# Designing a minibinder against a bacterial PIN domain nuclease

The target is a bacterial PIN domain nuclease: MNYLVDTHYLLWSLFSPENIGDKVKGILTKPQSIKFVSQITFWEISLKYSLGKLELSGITPSQLLLETEKAGYVIQEMHSEDLASFWQLPVMAGHRDPFDRLLIWQCMRHKLTFVSADKRAKDYCQHGLLLAE

The starting binder is: VNDAGNRVNMEGGPAGLPRAAREFLYELVTSAIAQTEALLARETDPEMRRAYERALRDYRAYRRELQ

Every structure and outcome here is computed rather than measured, so each effect on binding is at best a reasonable guess from a prediction.

## 1. N2P+V8L+E11A

What do the loop substitutions N2P+V8L+E11A do to the starting design, our first template? They are predicted to be harmful, so the template stays.

The binder's Pro2 reaches target His8, and its Leu8 meets target Phe15 while keeping a backbone hydrogen bond to Ser57. However, binder Ala11 largely lets go of target Gly58, and binder Gln35, in helix 1, loses its hydrogen bonds to the target backbone at Pro31 and Ser33. The added nonpolar contact may not repay those losses.

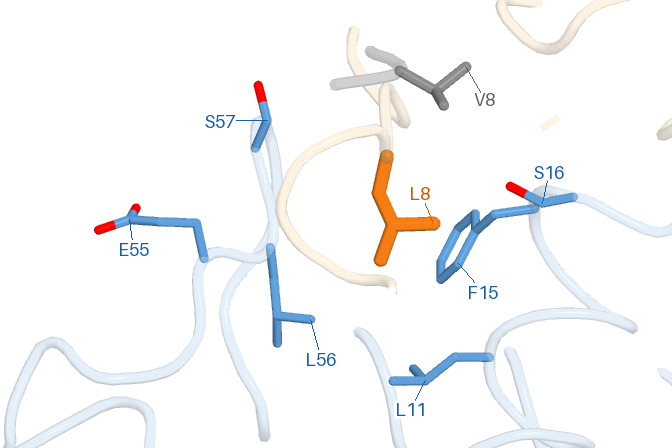
V8L is shown with the old side chain in gray, the new one in orange and target residues, including Phe15 and Ser57, in blue. In every panel, a dashed line is a polar contact in that particular model; only those that persist from model to model count as bonds in the text.

## 2. V8N+E27N+V29M

How does V8N+E27N+V29M fare, with one substitution in the loop and two in helix 1? It ranks far lower than the template.

In the template, the backbone of Val8 bonds to target Ser57, Glu27 rests against target Thr29, and Val29 grazes target Lys70 and Ala71. The candidate cannot be placed reliably on the target, so there are no new contacts to explain the drop.

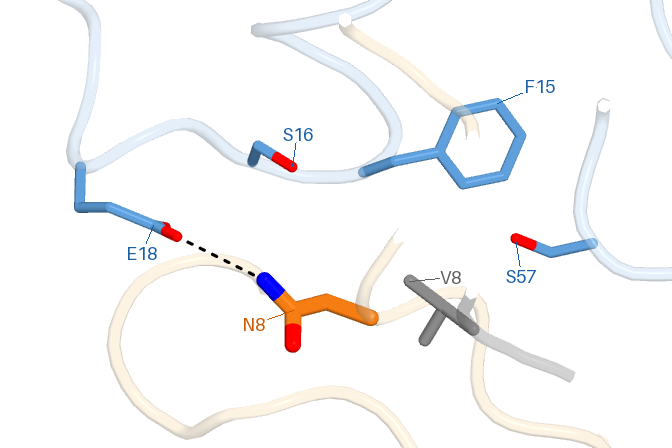
V8N appears beside target Phe15, Ser16 and Ser57.

## 3. A21K+L28E

What if A21K+L28E puts two charges on helix 1? The pair is predicted to be very harmful.

Binder Ala21 normally sits against target Pro17, and binder Leu28 against the target's own Leu28. Both contacts are nonpolar, and burying a charge means stripping away its water. That cost is a plausible cause, although no dependable bound structure emerges to support it.

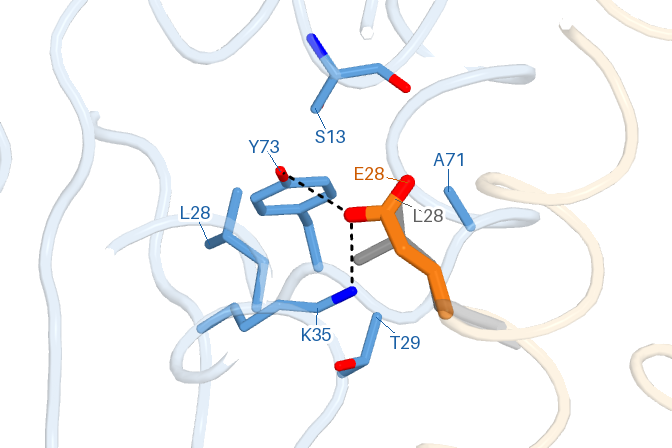
L28E is drawn with target Leu28, Lys35 and Tyr73.

## 4. V8S+L28G

Where does V8S+L28G land, shrinking a side chain in the loop and another in helix 1? This candidate ranks lower.

Binder Ser8 preserves the backbone bond to target Ser57, but Gly28 has no side chain to press against target Leu28. The binder also loses Ala34's contact with target Pro31 and Tyr62's hydrogen bond to target Glu67. Glycine probably leaves a gap and may loosen the helix, though its effect cannot be separated from the serine's.

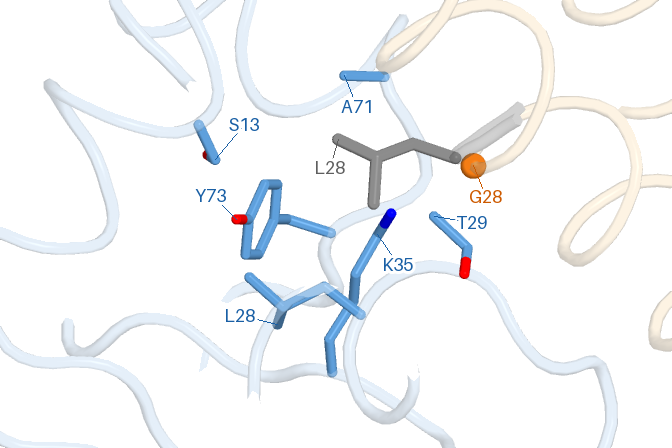
L28G is seen near target Leu28, Thr29 and Ala71.

## 5. V1S+Y62F

What comes of V1S+Y62F, at the binder's N terminus and in helix 2? The prediction is that it is harmful.

Binder Ser1 only brushes target Glu55. Binder Phe62 keeps the tyrosine's contact with target Lys70 and adds Ala71, but lacks the hydroxyl that bonded to Glu67. Helix 1 gains some packing, while the binder's Met10 and Gln35 lose hydrogen bonds to target Ser57 and Pro31, respectively. Trading those bonds for packing appears unfavorable.

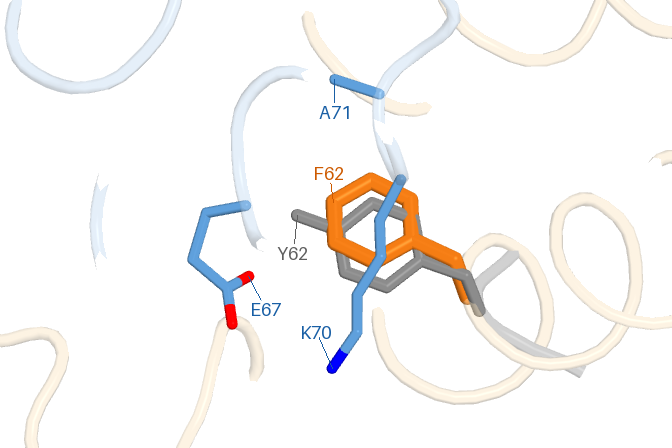
Y62F is shown with target Glu67, Lys70 and Ala71.

## 6. E11A+Y26V+E27L

How does E11A+Y26V+E27L compare, making the loop and helix 1 less polar? It ranks higher and becomes the template, carrying all three substitutions forward.

Binder Leu27 lies against target Thr29 as the glutamate did, and binder Ala11 has less contact with target Gly58. Neither tyrosine nor valine at binder position 26 steadily touches the target, and binder Phe24 loses target Ile20. These contacts do not explain the gain. Removing two negative charges might matter, but no substitution can be credited alone.

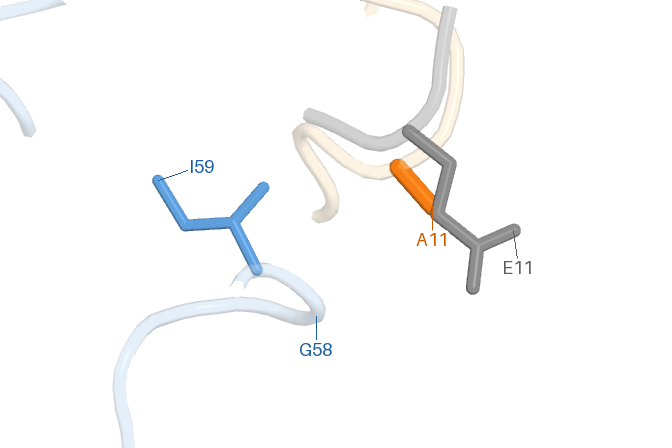
E11A appears next to target Gly58 and Ile59.

## 7. A21L+Q35D

What happens when helix 1 takes A21L+Q35D? The candidate ranks lower than the new template.

Binder Leu21 extends beyond target Pro17 to Leu14 and Phe15. Binder Asp35, however, exchanges glutamine's hydrogen bonds to the target backbone at Pro31 and Ser33 for a bond at Gln32. Aspartate is shorter and lacks glutamine's amide donor, so it may suit this stretch less well. Binder Tyr62 also loses its bond to target Glu67.

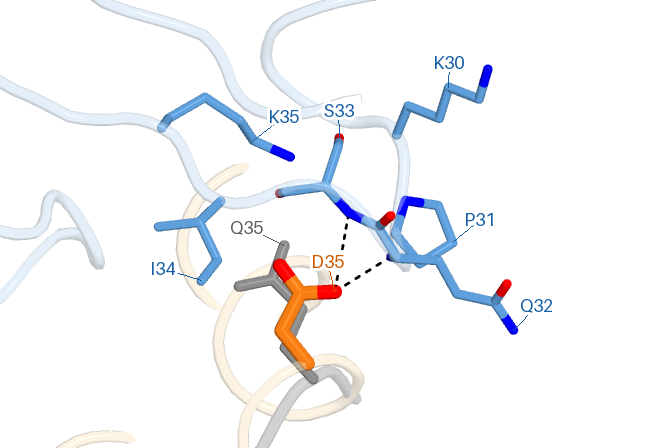
Q35D is drawn alongside target Pro31, Gln32 and Ser33.

## 8. A21V+Y59Q

With a substitution in each helix, how does A21V+Y59Q do? It is predicted to be harmful.

Binder Val21 touches target Pro17 just as alanine does. Binder Gln59 gives up the tyrosine's packing against target Lys70 and Gly72, and binder Gln35 loses its bonds to the target backbone. A broad aromatic ring may help seat helix 2 in a way that a flexible amide cannot.

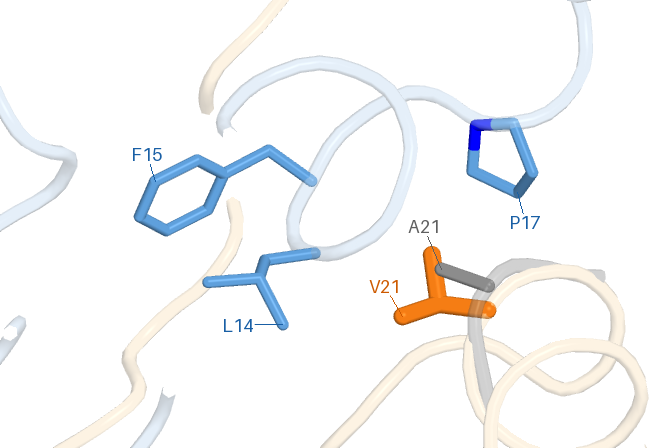
A21V is shown near target Leu14, Phe15 and Pro17.

## 9. R7M+A20I+A21G

What is the effect of R7M+A20I+A21G, spanning the loop and helix 1? The result ranks lower.

Binder Met7 touches target Phe15 and Glu55 but cannot form arginine's salt bridge with that glutamate. Binder Ile20 stays at the fringe of target Pro17, and binder Gly21 loses most of alanine's contact there. Binder Gln35 again sheds its hydrogen bonds. Any of these losses could contribute.

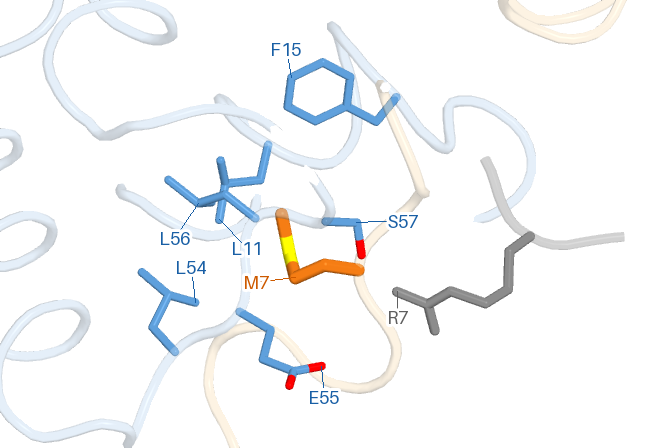
R7M is shown near target Phe15 and Glu55, with the old binder overlaid on the new pose.

## 10. M10R+A21I+Q35L

Does M10R+A21I+Q35L, also in the loop and helix 1, help or hurt? It is predicted to be harmful.

Binder Arg10 keeps methionine's contacts with target Phe15, Ser57 and Ile59, forms a salt bridge with Glu67 and bonds to the Leu14 backbone. Binder Ile21 adds target Phe15. Yet binder Leu35, lying against target Ile34, cannot make glutamine's hydrogen bonds, and binder Leu25 parts from target Leu14. The losses may outweigh the gains, and the arginine's own effect remains unknown.

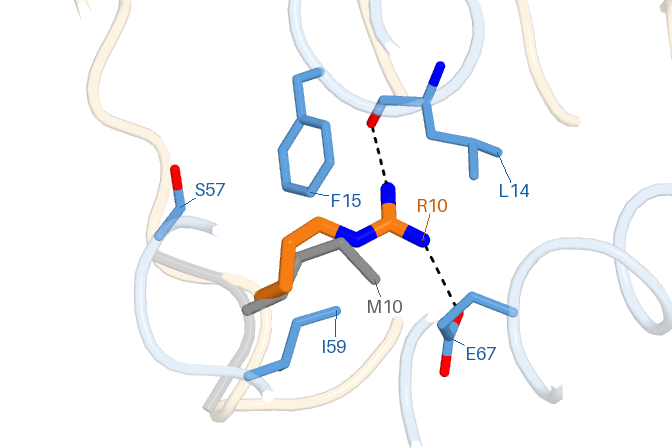
M10R appears among target Leu14, Phe15, Ile59 and Glu67.

## 11. A11T+F24V+L25F

What if A11T+F24V+L25F alters the loop and moves an aromatic ring one step along helix 1? This candidate ranks far lower.

The template's Ala11 is peripheral, but its Phe24 spans target Ser13, Pro17, Lys25 and Thr29, and its Leu25 meets target Leu14. Valine may underfill the first site while phenylalanine crowds the second, though the modelled complex is too uncertain to show either.

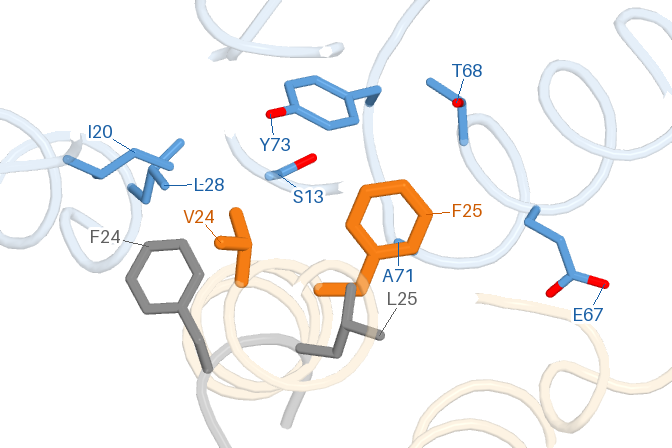
F24V+L25F is drawn with target Ser13, Ile20, Leu28 and Tyr73.

## 12. V1M+F24L+Q35A

How does the template respond to V1M+F24L+Q35A, at its N terminus and in helix 1? The combination is predicted to be very harmful.

Binder Met1 finds new partners in target Leu11, Trp12 and Leu54. Binder Leu24 keeps target Ser13 and Pro17 but misses Lys25 and Thr29, while binder Ala35 touches target Gln32 without glutamine's hydrogen bonds. Packing at the chain's end seems a poor replacement for these helix contacts.

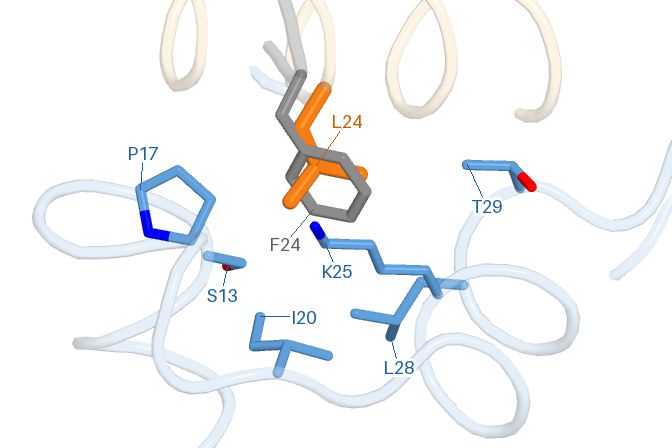
F24L is shown with target Ser13, Pro17, Lys25 and Thr29.

## 13. A20I+L28F

What follows when A20I+L28F enlarges two side chains on helix 1? The design ranks lower.

Binder Ile20 still only skims target Pro17. Binder Phe28 reaches past target Leu28 to Lys35, Ala71 and Tyr73, but hydrogen bonds disappear between binder Gln35 and target Ser33, and between binder Tyr62 and target Glu67. The ring may nudge the helices out of their bonding positions.

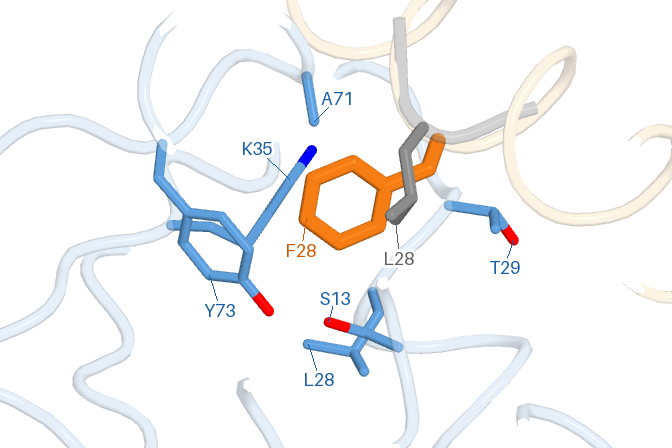
L28F appears among target Leu28, Lys35, Ala71 and Tyr73.

## 14. R7E+L27T+L28Y

How does R7E+L27T+L28Y fare, reversing a loop charge and adding hydroxyls to helix 1? It ranks far lower.

No trustworthy arrangement is predicted, leaving only the old contacts as a guide. Binder Glu7 could repel target Glu55, the arginine's partner. Binder Thr27, opposite target Thr29, favors a helix less than leucine does, and binder Tyr28 may be too bulky beside target Leu28.

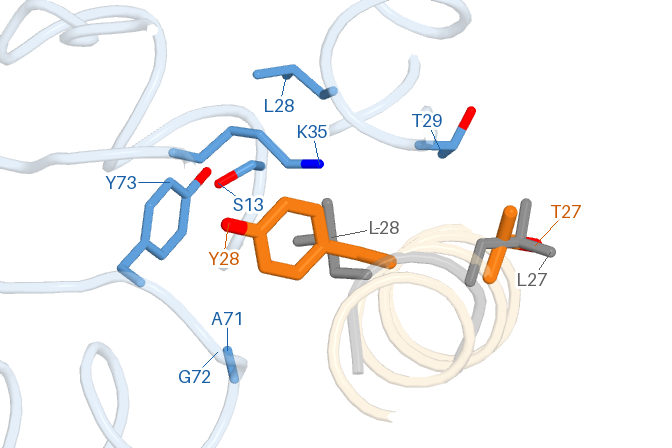
L27T+L28Y is drawn near target Leu28, Thr29 and Tyr73.

## 15. P14V+L27E

What does P14V+L27E do, replacing a loop proline and restoring a glutamate in helix 1? It is predicted to be harmless, ranking about level, and the template is kept.

Binder Val14, like the proline, hardly meets target Glu67. Binder Glu27 retains the contact with target Thr29, suggesting that leucine is not essential there. The binder's Asn6 and Val8 gain backbone hydrogen bonds to target Glu55, with no evident net benefit.

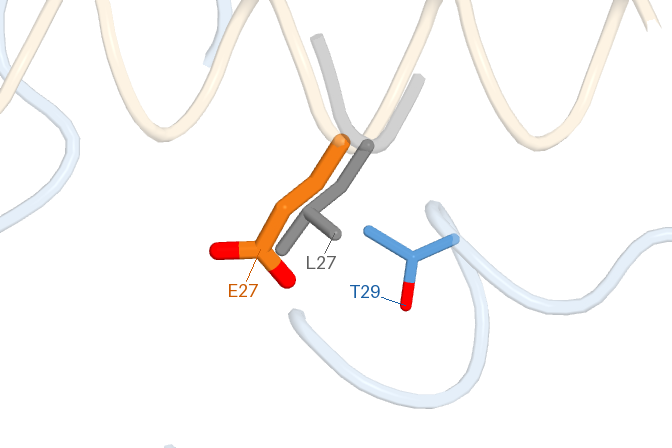
L27E is shown beside target Thr29.

## 16. N6V+P14V

Where does N6V+P14V stand, with two new valines in the loop? The pair is predicted to be helpful, and both join the template.

Binder Val6 settles against target Ser16, whereas asparagine had no lasting partner. Binder Val14 remains peripheral. Nearby, binder Asp3 gains a salt bridge with target Lys48, and binder Val8 meets target Leu56 and pairs with the Ser57 backbone. Valine favors extended backbones and may help the loop lie along the target. Candidate 15 hints that N6V matters more than P14V, but neither is tested alone.

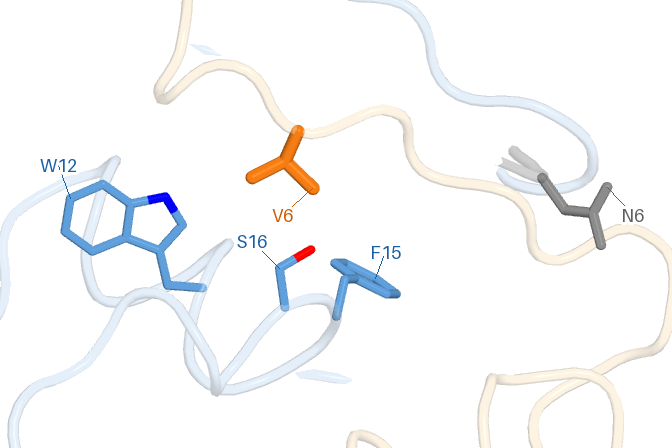
N6V is shown near target Trp12, Phe15 and Ser16, with the old binder overlaid on the new pose.

## What this target wants from a binder

The best design is candidate 16, which carries N6V+E11A+P14V+Y26V+E27L and ranks far higher than the start, with moderate confidence in its predicted interface.

Its sequence is: VNDAGVRVNMAGGVAGLPRAAREFLVLLVTSAIAQTEALLARETDPEMRRAYERALRDYRAYRRELQ

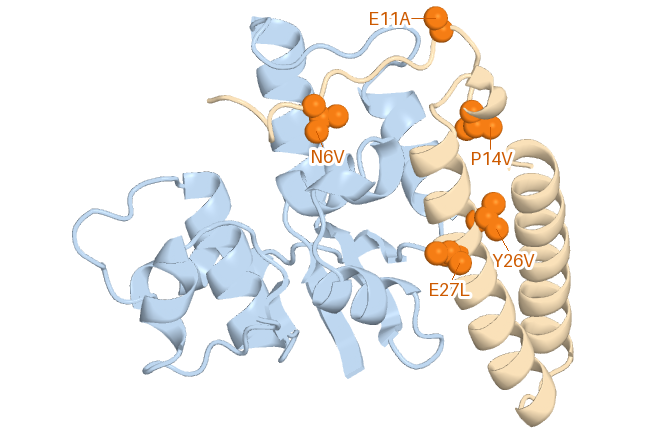
The whole complex has the target in pale blue and the binder in pale orange, with side chains that differ from the start as orange spheres.

The predictions favor a nonpolar face on binder helix 1. That means a broad aromatic Phe24 between target Pro17 and Thr29, an aliphatic Leu25 against target Leu14, and a medium-sized Leu28 against target Leu28. Candidates with glycine, glutamate or an aromatic ring at binder position 28 all rank lower, as do those that shrink its Phe24 or replace its small Ala21.

Around that face, they favor side chains that donate hydrogen bonds: binder Ser31 and Gln35 to the target backbone between Thr29 and Ser33, and binder Tyr62 to target Glu67. The ring of binder Tyr59 covers target Lys70 and Gly72.

In the loop, they favor complementary charges, with binder Asp3 at target Lys48 and binder Arg7 at target Glu55. The binder's nonpolar Val8 and Met10 cover target Phe15 and pair with the Ser57 backbone, while its Val6 rests on target Ser16.

Because every candidate combines substitutions, these preferences are inferences. Overall, the predictions favor adjusting the loop and the edges of the interface, and avoiding extra packing that comes at the expense of the helices' hydrogen bonds to the target.